The binder covered a surface of a Roadblock/LAMTOR2 domain-containing protein from Burkholderiales, made up of a helical face rich in alanine and serine, an adjoining acidic loop bearing a phenylalanine, and the amino terminus.

Target sequence: MHIENHIKIAAEAVIEKLMADVKGIKAVVISTEDGFEVAARVENTAQVARLSAMASSLAALSAVAGEESQLGNCDNVTIGAANGHLIMLQARHHKVGLIVSVITGKDVIIGQALYFAKLAAKTLQQA

Starting design, a minibinder of 87 residues: SLKKKRVDVAKYFVEILQAIVELVEKAKSSDGERQAYVLKELRDAIKRIRAIIKEIEDTDDIDEDKLDDLFKEASKIRRNVIKLAFR

The binder's first helix lay against the target's helical face around Ala49 and Ala53. Its third helix ran from the target's Met1, past loop residues Asp34 to Phe36, to Ala60, Leu61 and Val64. All structures and binding outcomes described here were predicted, and none was tested by experiment. Each mutant was made from, and compared with, the best design at that point, termed the working design.

## Mutant 1: D68E

D68E, in the third helix, was predicted to impair binding severely. Asp68 had hydrogen-bonded to the backbone of the target's Met1 and rested against both Met1 and Phe36. Glutamate kept only the hydrogen bond, and the binder's Lys72 also left Phe36. Since the charge was unchanged, the extra length probably spoiled the fit. The starting design was retained.

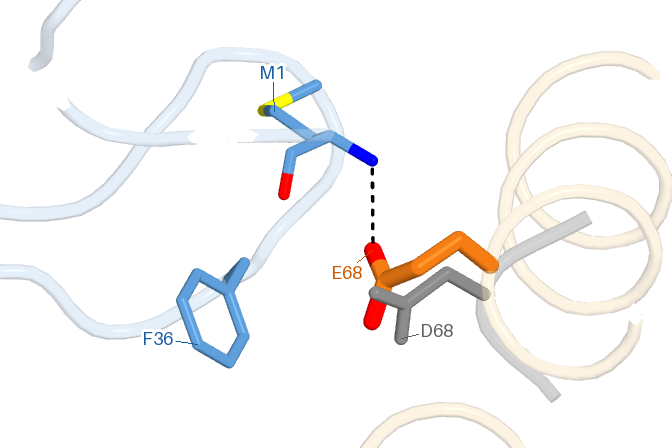
D68E, with the old side chain in gray, the new one in orange, and target residues Met1 and Phe36 in blue. Dashes in these pictures mark polar contacts in a single prediction; the text follows the consensus of the predictions, so the two can differ.

## Mutant 2: L2D and S30D

Together, L2D and S30D came out ahead in the prediction. Neither position 2, in the first helix, nor position 30, in a loop, made lasting contact with the target before or after mutation. The binder's Phe71 gained contact with the target's Asp34, but the contacts did not explain how either mutation helped. Both were carried into the working design.

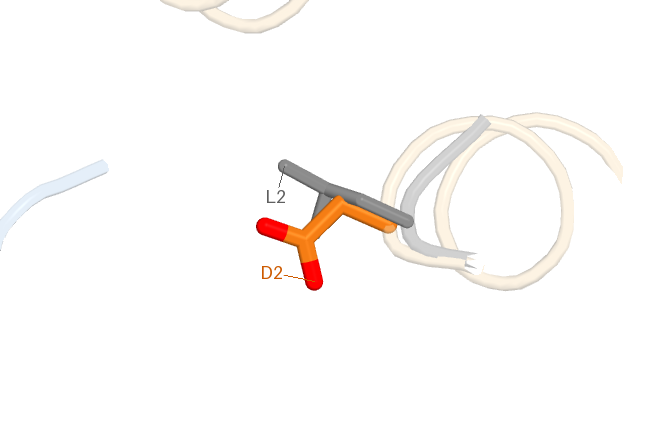
L2D, with no target residue near enough to be drawn.

## Mutant 3: R78N

R78N was predicted to strengthen binding. Arg78, in the third helix, had lain against the target's Ser56 and Ser57 and hydrogen-bonded to Ser56, whereas asparagine simply hydrogen-bonded to Ser57. Meanwhile, the binder's Phe13 reached Ser56 and its Arg79 reached the target's Ala60. A compact polar side chain may have suited these small serines while leaving its neighbours room to settle. This mutant became the working design.

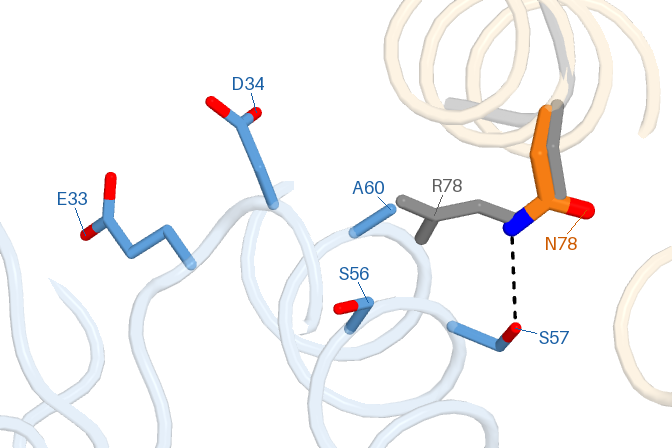
R78N beside target residues Glu33, Asp34, Ser56, Ser57 and Ala60.

## Mutant 4: D68E

Repeated in the new background, D68E was inferior by the score and was dropped. Glutamate preserved both the hydrogen bond and the packing with the target's Met1, but again lost Phe36. This time the binder's Lys72 stayed on Phe36 and also met Met1, which may explain why the penalty was milder.

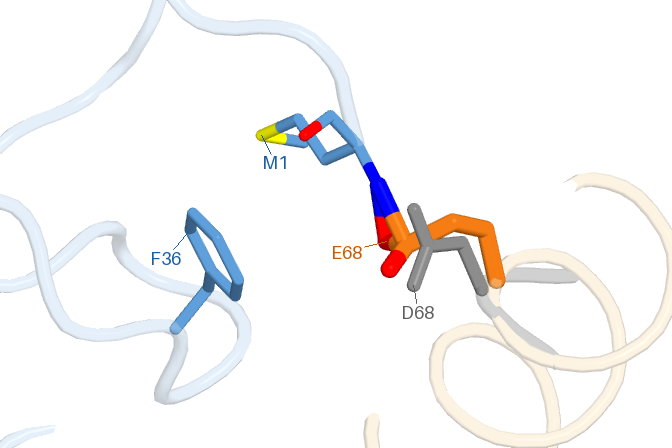
D68E with the target's Met1 and Phe36.

## Mutant 5: Y12Q and F13H

The mutant carrying Y12Q and F13H was far less likely to bind, by the model. In the first helix, Gln12 kept the tyrosine's contacts with the target's Ala49, Arg50 and Ala53, while His13 retained Ala53 but lost Ser56. The binder's Ile16 also parted from the target's Ser57, as did Asp68 and Lys72 from Phe36. More polar side chains probably covered this alanine-rich face less well, although the two effects could not be separated.

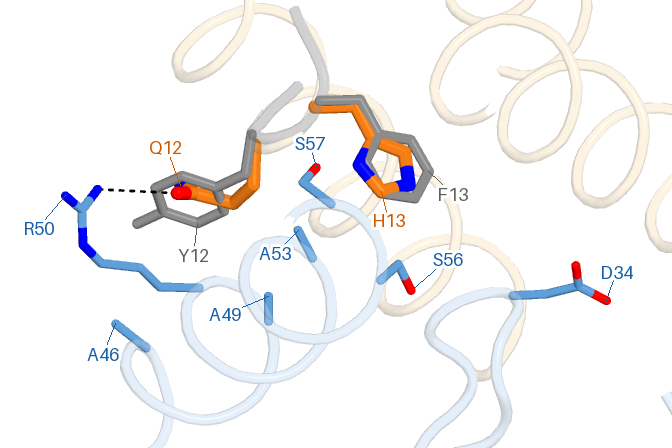
Y12Q and F13H, with target residues including Ala49, Arg50, Ala53 and Ser56.

## Mutant 6: A10S

A10S was predicted to weaken binding greatly. Ala10, in the first helix, had no persistent target contact, yet the mutant could not be placed reliably on the target. Direct contacts offered no explanation. Serine is more polar and less favorable to helices than alanine, so it may have disturbed the binder's own fold.

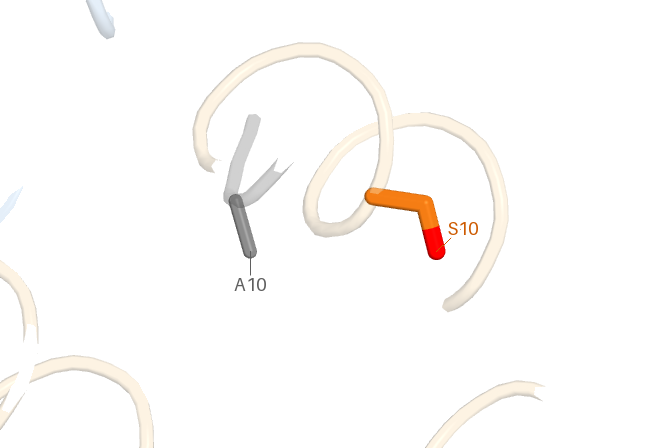
A10S superimposed on the earlier design's pose, with no target residue close enough to show.

## Mutant 7: D68K and N78Y

Combining D68K with N78Y put the design far behind in the prediction. Asp68 had engaged the target's Met1 and Phe36, and Asn78 its Ser57, but no dependable bound arrangement emerged for the mutant. Either the long, oppositely charged lysine or the bulky ring beside the target's serines could have been responsible.

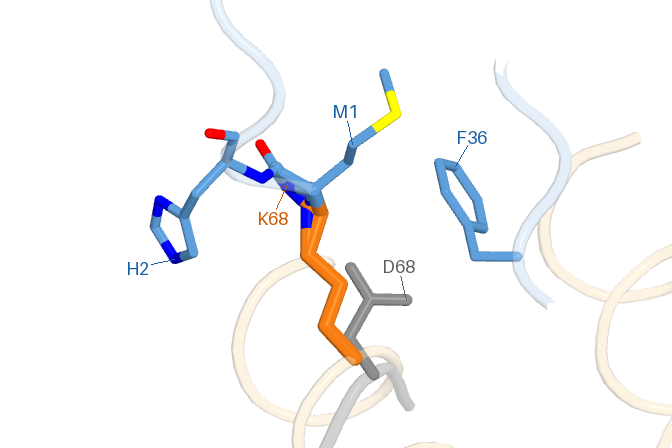
D68K near target residues Met1, His2 and Phe36.

## Mutant 8: D44K

D44K left predicted binding essentially unchanged. This position lay in the second helix, where neither aspartate nor lysine steadily touched the target, which probably explains why a charge reversal was tolerated. The mutation was not adopted.

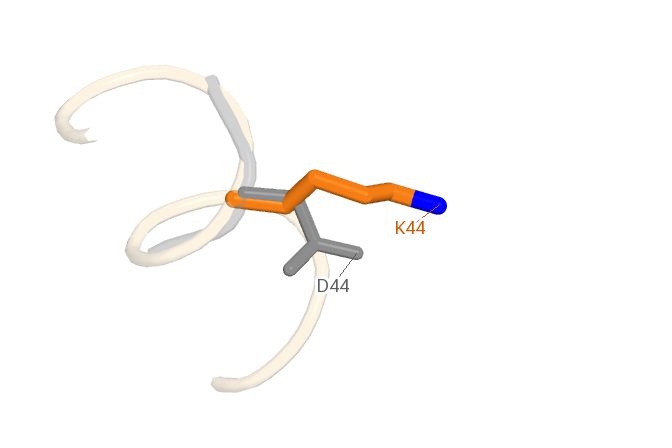
D44K, with no target residue within drawing distance.

## Mutant 9: V9W

V9W made the design much less likely to bind, by the model. Val9, in the first helix, had nestled against the target's Ala49 and Ala53, and with tryptophan the binder's placement became uncertain. Alanines allow a partner helix to approach closely, so there was probably no room for an indole ring.

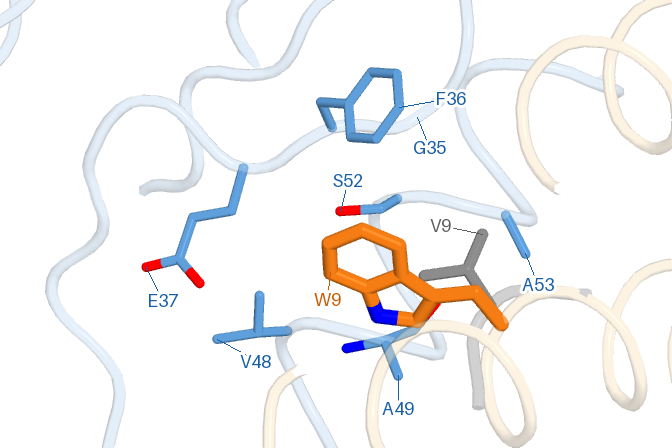
V9W among target residues including Phe36, Ala49, Ser52 and Ala53.

## Mutant 10: D68V and S75K

The pair D68V and S75K was markedly inferior by the score. Asp68 and Ser75 had tied the third helix to the target's backbone through hydrogen bonds at Met1 and Asp34, respectively, and the mutant yielded no trustworthy complex. A valine side chain cannot hydrogen-bond, and lysine is much longer than serine, so either mutation might have undone an attachment.

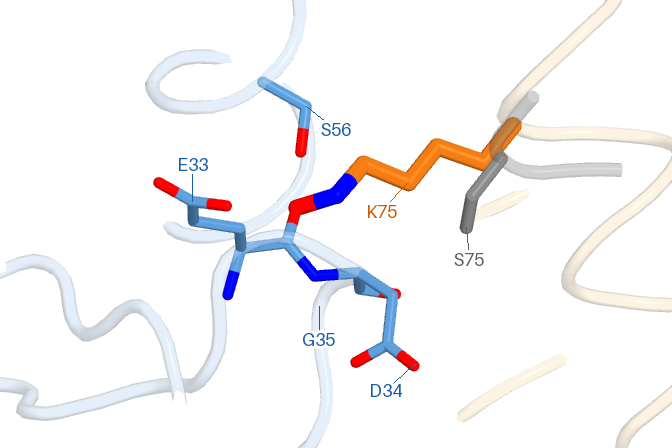
S75K with target residues Glu33, Asp34, Gly35 and Ser56.

## Mutant 11: F71Y and S75Y

F71Y with S75Y was predicted to impair binding substantially. Phe71, in the third helix, had lain across the target's Asp34, Gly35 and Phe36, whereas Tyr71 met only Asp34 and hydrogen-bonded to its backbone. Tyr75 touched the target's Glu33 and Asp34 but lacked the serine's hydrogen bond. The binder's Asp68 and Lys72 lost Phe36, and its Arg79 lost a salt bridge to Asp34. The combined bulk appeared to displace the helix from its seat on the loop.

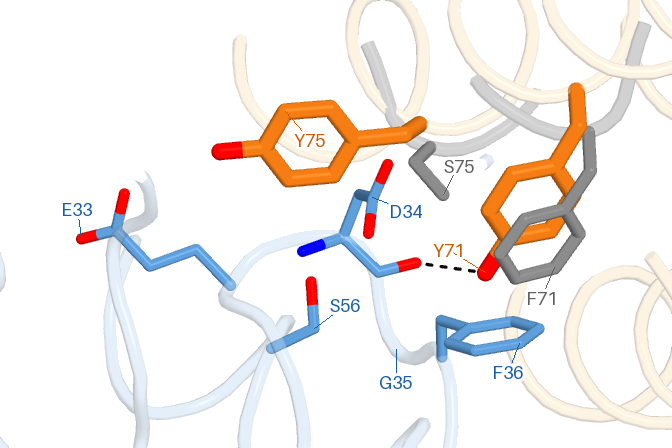
F71Y and S75Y beside target residues Glu33 to Phe36 and Ser56.

## Mutant 12: K66E

K66E came out about level in the prediction and was not carried forward. Although position 66 belonged to the third helix, neither side chain there formed a sustained contact with the target, so its charge seemed to matter little.

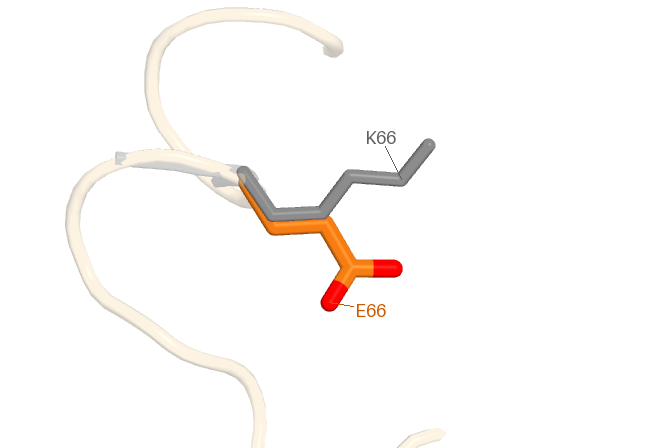
K66E, with no target residue close enough to appear.

## Mutant 13: D68S and R79H

Together, D68S and R79H were predicted to weaken binding sharply. Ser68 still touched the target's Met1 but lost the hydrogen bond, and both it and the binder's Lys72 left Phe36. His79 stayed against the target's Ala60, exchanging the arginine's salt bridge with Asp34 for hydrogen bonds to Ser56. Being shorter and mostly uncharged, histidine was probably a poor partner for the acidic loop.

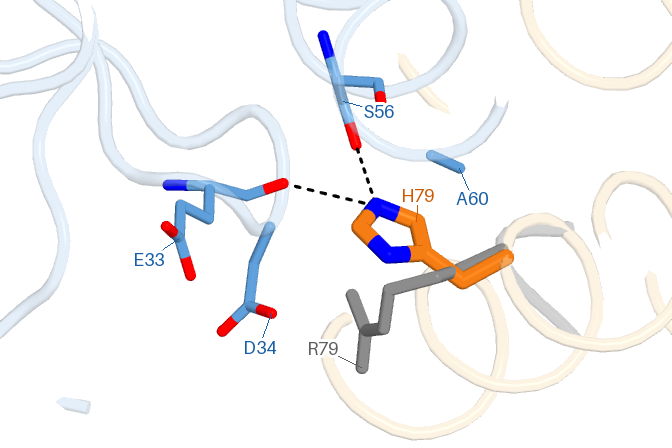
R79H with target residues Glu33, Asp34, Ser56 and Ala60.

## Mutant 14: D68S

D68S alone came out behind in the prediction. Serine maintained the hydrogen bond and packing with the target's Met1 but lost Phe36, and the binder's Lys72 shifted from Phe36 to Met1. As with glutamate, holding Met1 seemed insufficient. The heavier penalty in the preceding mutant suggested that R79H had done additional harm there.

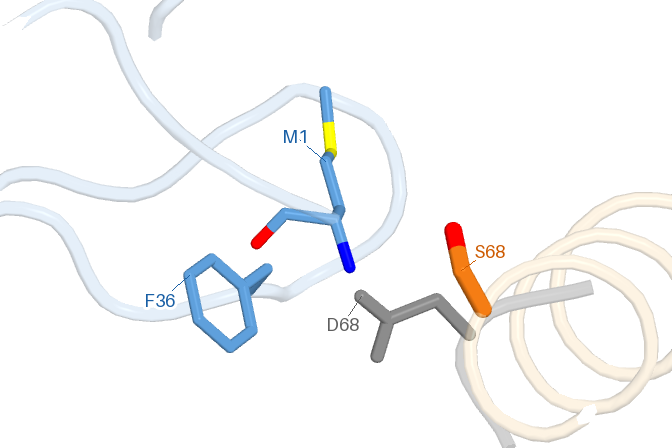
D68S next to the target's Met1 and Phe36.

## Mutant 15: F71N

F71N was far inferior by the score. Where phenylalanine had covered the target's Asp34 to Phe36, asparagine made no stable contact. The binder's Asp68 and Lys72 also lost Phe36, and its Ser75 lost the hydrogen bond to Asp34. The ring thus appeared to support the neighbouring contacts as well as supplying its own.

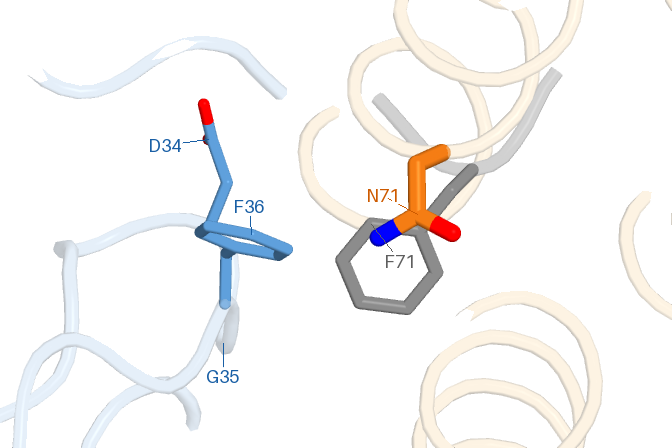
F71N with target residues Asp34, Gly35 and Phe36.

## Mutant 16: Y12D and N78Q

With Y12D and N78Q, the design was less likely to bind, by the model. Asp12 only grazed the target's Ala49, Arg50 and Ala53, which tyrosine had covered. Gln78 kept the hydrogen bond to the target's Ser57 and added another to Ser56. Lost packing at position 12 was the more plausible cause, though neither mutation was tried alone.

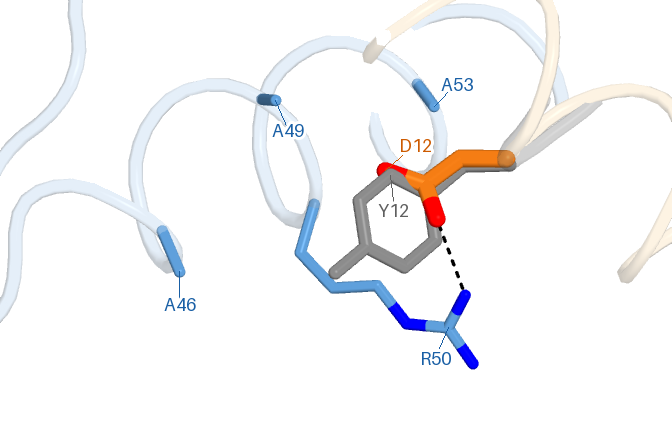
Y12D beside target residues Ala46, Ala49, Arg50 and Ala53.

## Mutant 17: F71P

F71P was predicted to impair binding heavily. Proline touched the target's Phe36 but gave up Asp34 and Gly35. The binder's Asp68 lost Phe36, although its Lys72 gained Asp34. Like asparagine, proline lacks a broad, flat surface to lay over the loop, and it may also have distorted the helix.

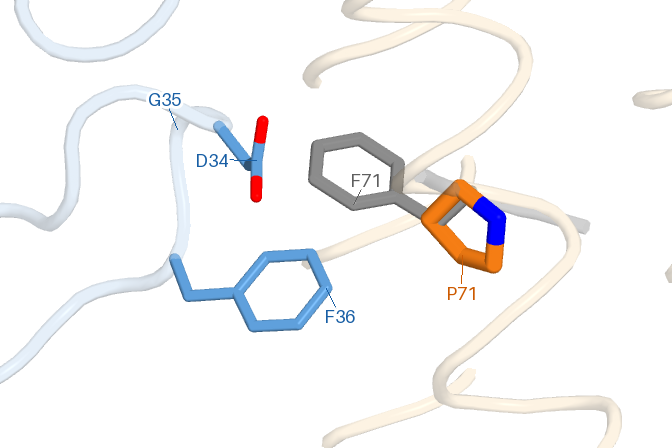
F71P near the target's Asp34, Gly35 and Phe36.

## Mutant 18: V9Y

V9Y fell far behind in the prediction. With tyrosine replacing the valine that had met the target's Ala49 and Ala53, no convincing binding geometry was found. The result echoed that for tryptophan and again suggested a space too tight for a large ring.

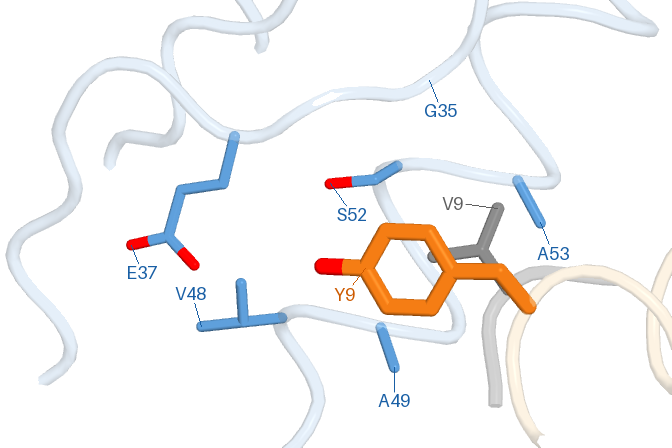
V9Y among target residues including Gly35, Ala49, Ser52 and Ala53.

## The resulting design and the target's preferences

The best design carried L2D, S30D and R78N. It was far superior to the starting design by the score, and its interface was predicted with confidence.

Final sequence: SDKKKRVDVAKYFVEILQAIVELVEKAKSDDGERQAYVLKELRDAIKRIRAIIKEIEDTDDIDEDKLDDLFKEASKINRNVIKLAFR

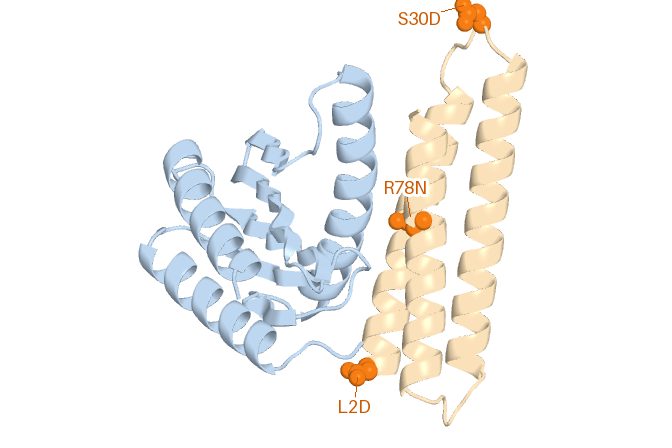
The whole final complex, with the target in pale blue, the binder in pale orange, and side chains that differ from the start as orange spheres.

Against the target's helical face, the predictions favored a compact, nonpolar Val9 beside the aromatic pair Tyr12 and Phe13. They also preferred alanine to serine at binder position 10, and asparagine to arginine at position 78. The binder's Ile16, Ile82, Lys83 and Phe86 extended the packing along this face, while its Lys5 and Arg6 met the target's Glu37 and Phe36, but these positions were never varied.

At the target's loop and amino terminus, the predictions favored a phenylalanine at binder position 71 to cover Asp34 to Phe36, and an aspartate at 68 to reach both Met1 and Phe36. A small hydrogen-bonding Ser75 and a positively charged Arg79 appeared to suit Asp34, although that evidence came only from double mutants. The changes to avoid, by the model, were large rings at position 9, smaller polar residues in place of the interface aromatics, added bulk against the loop, and even conservative replacement of Asp68.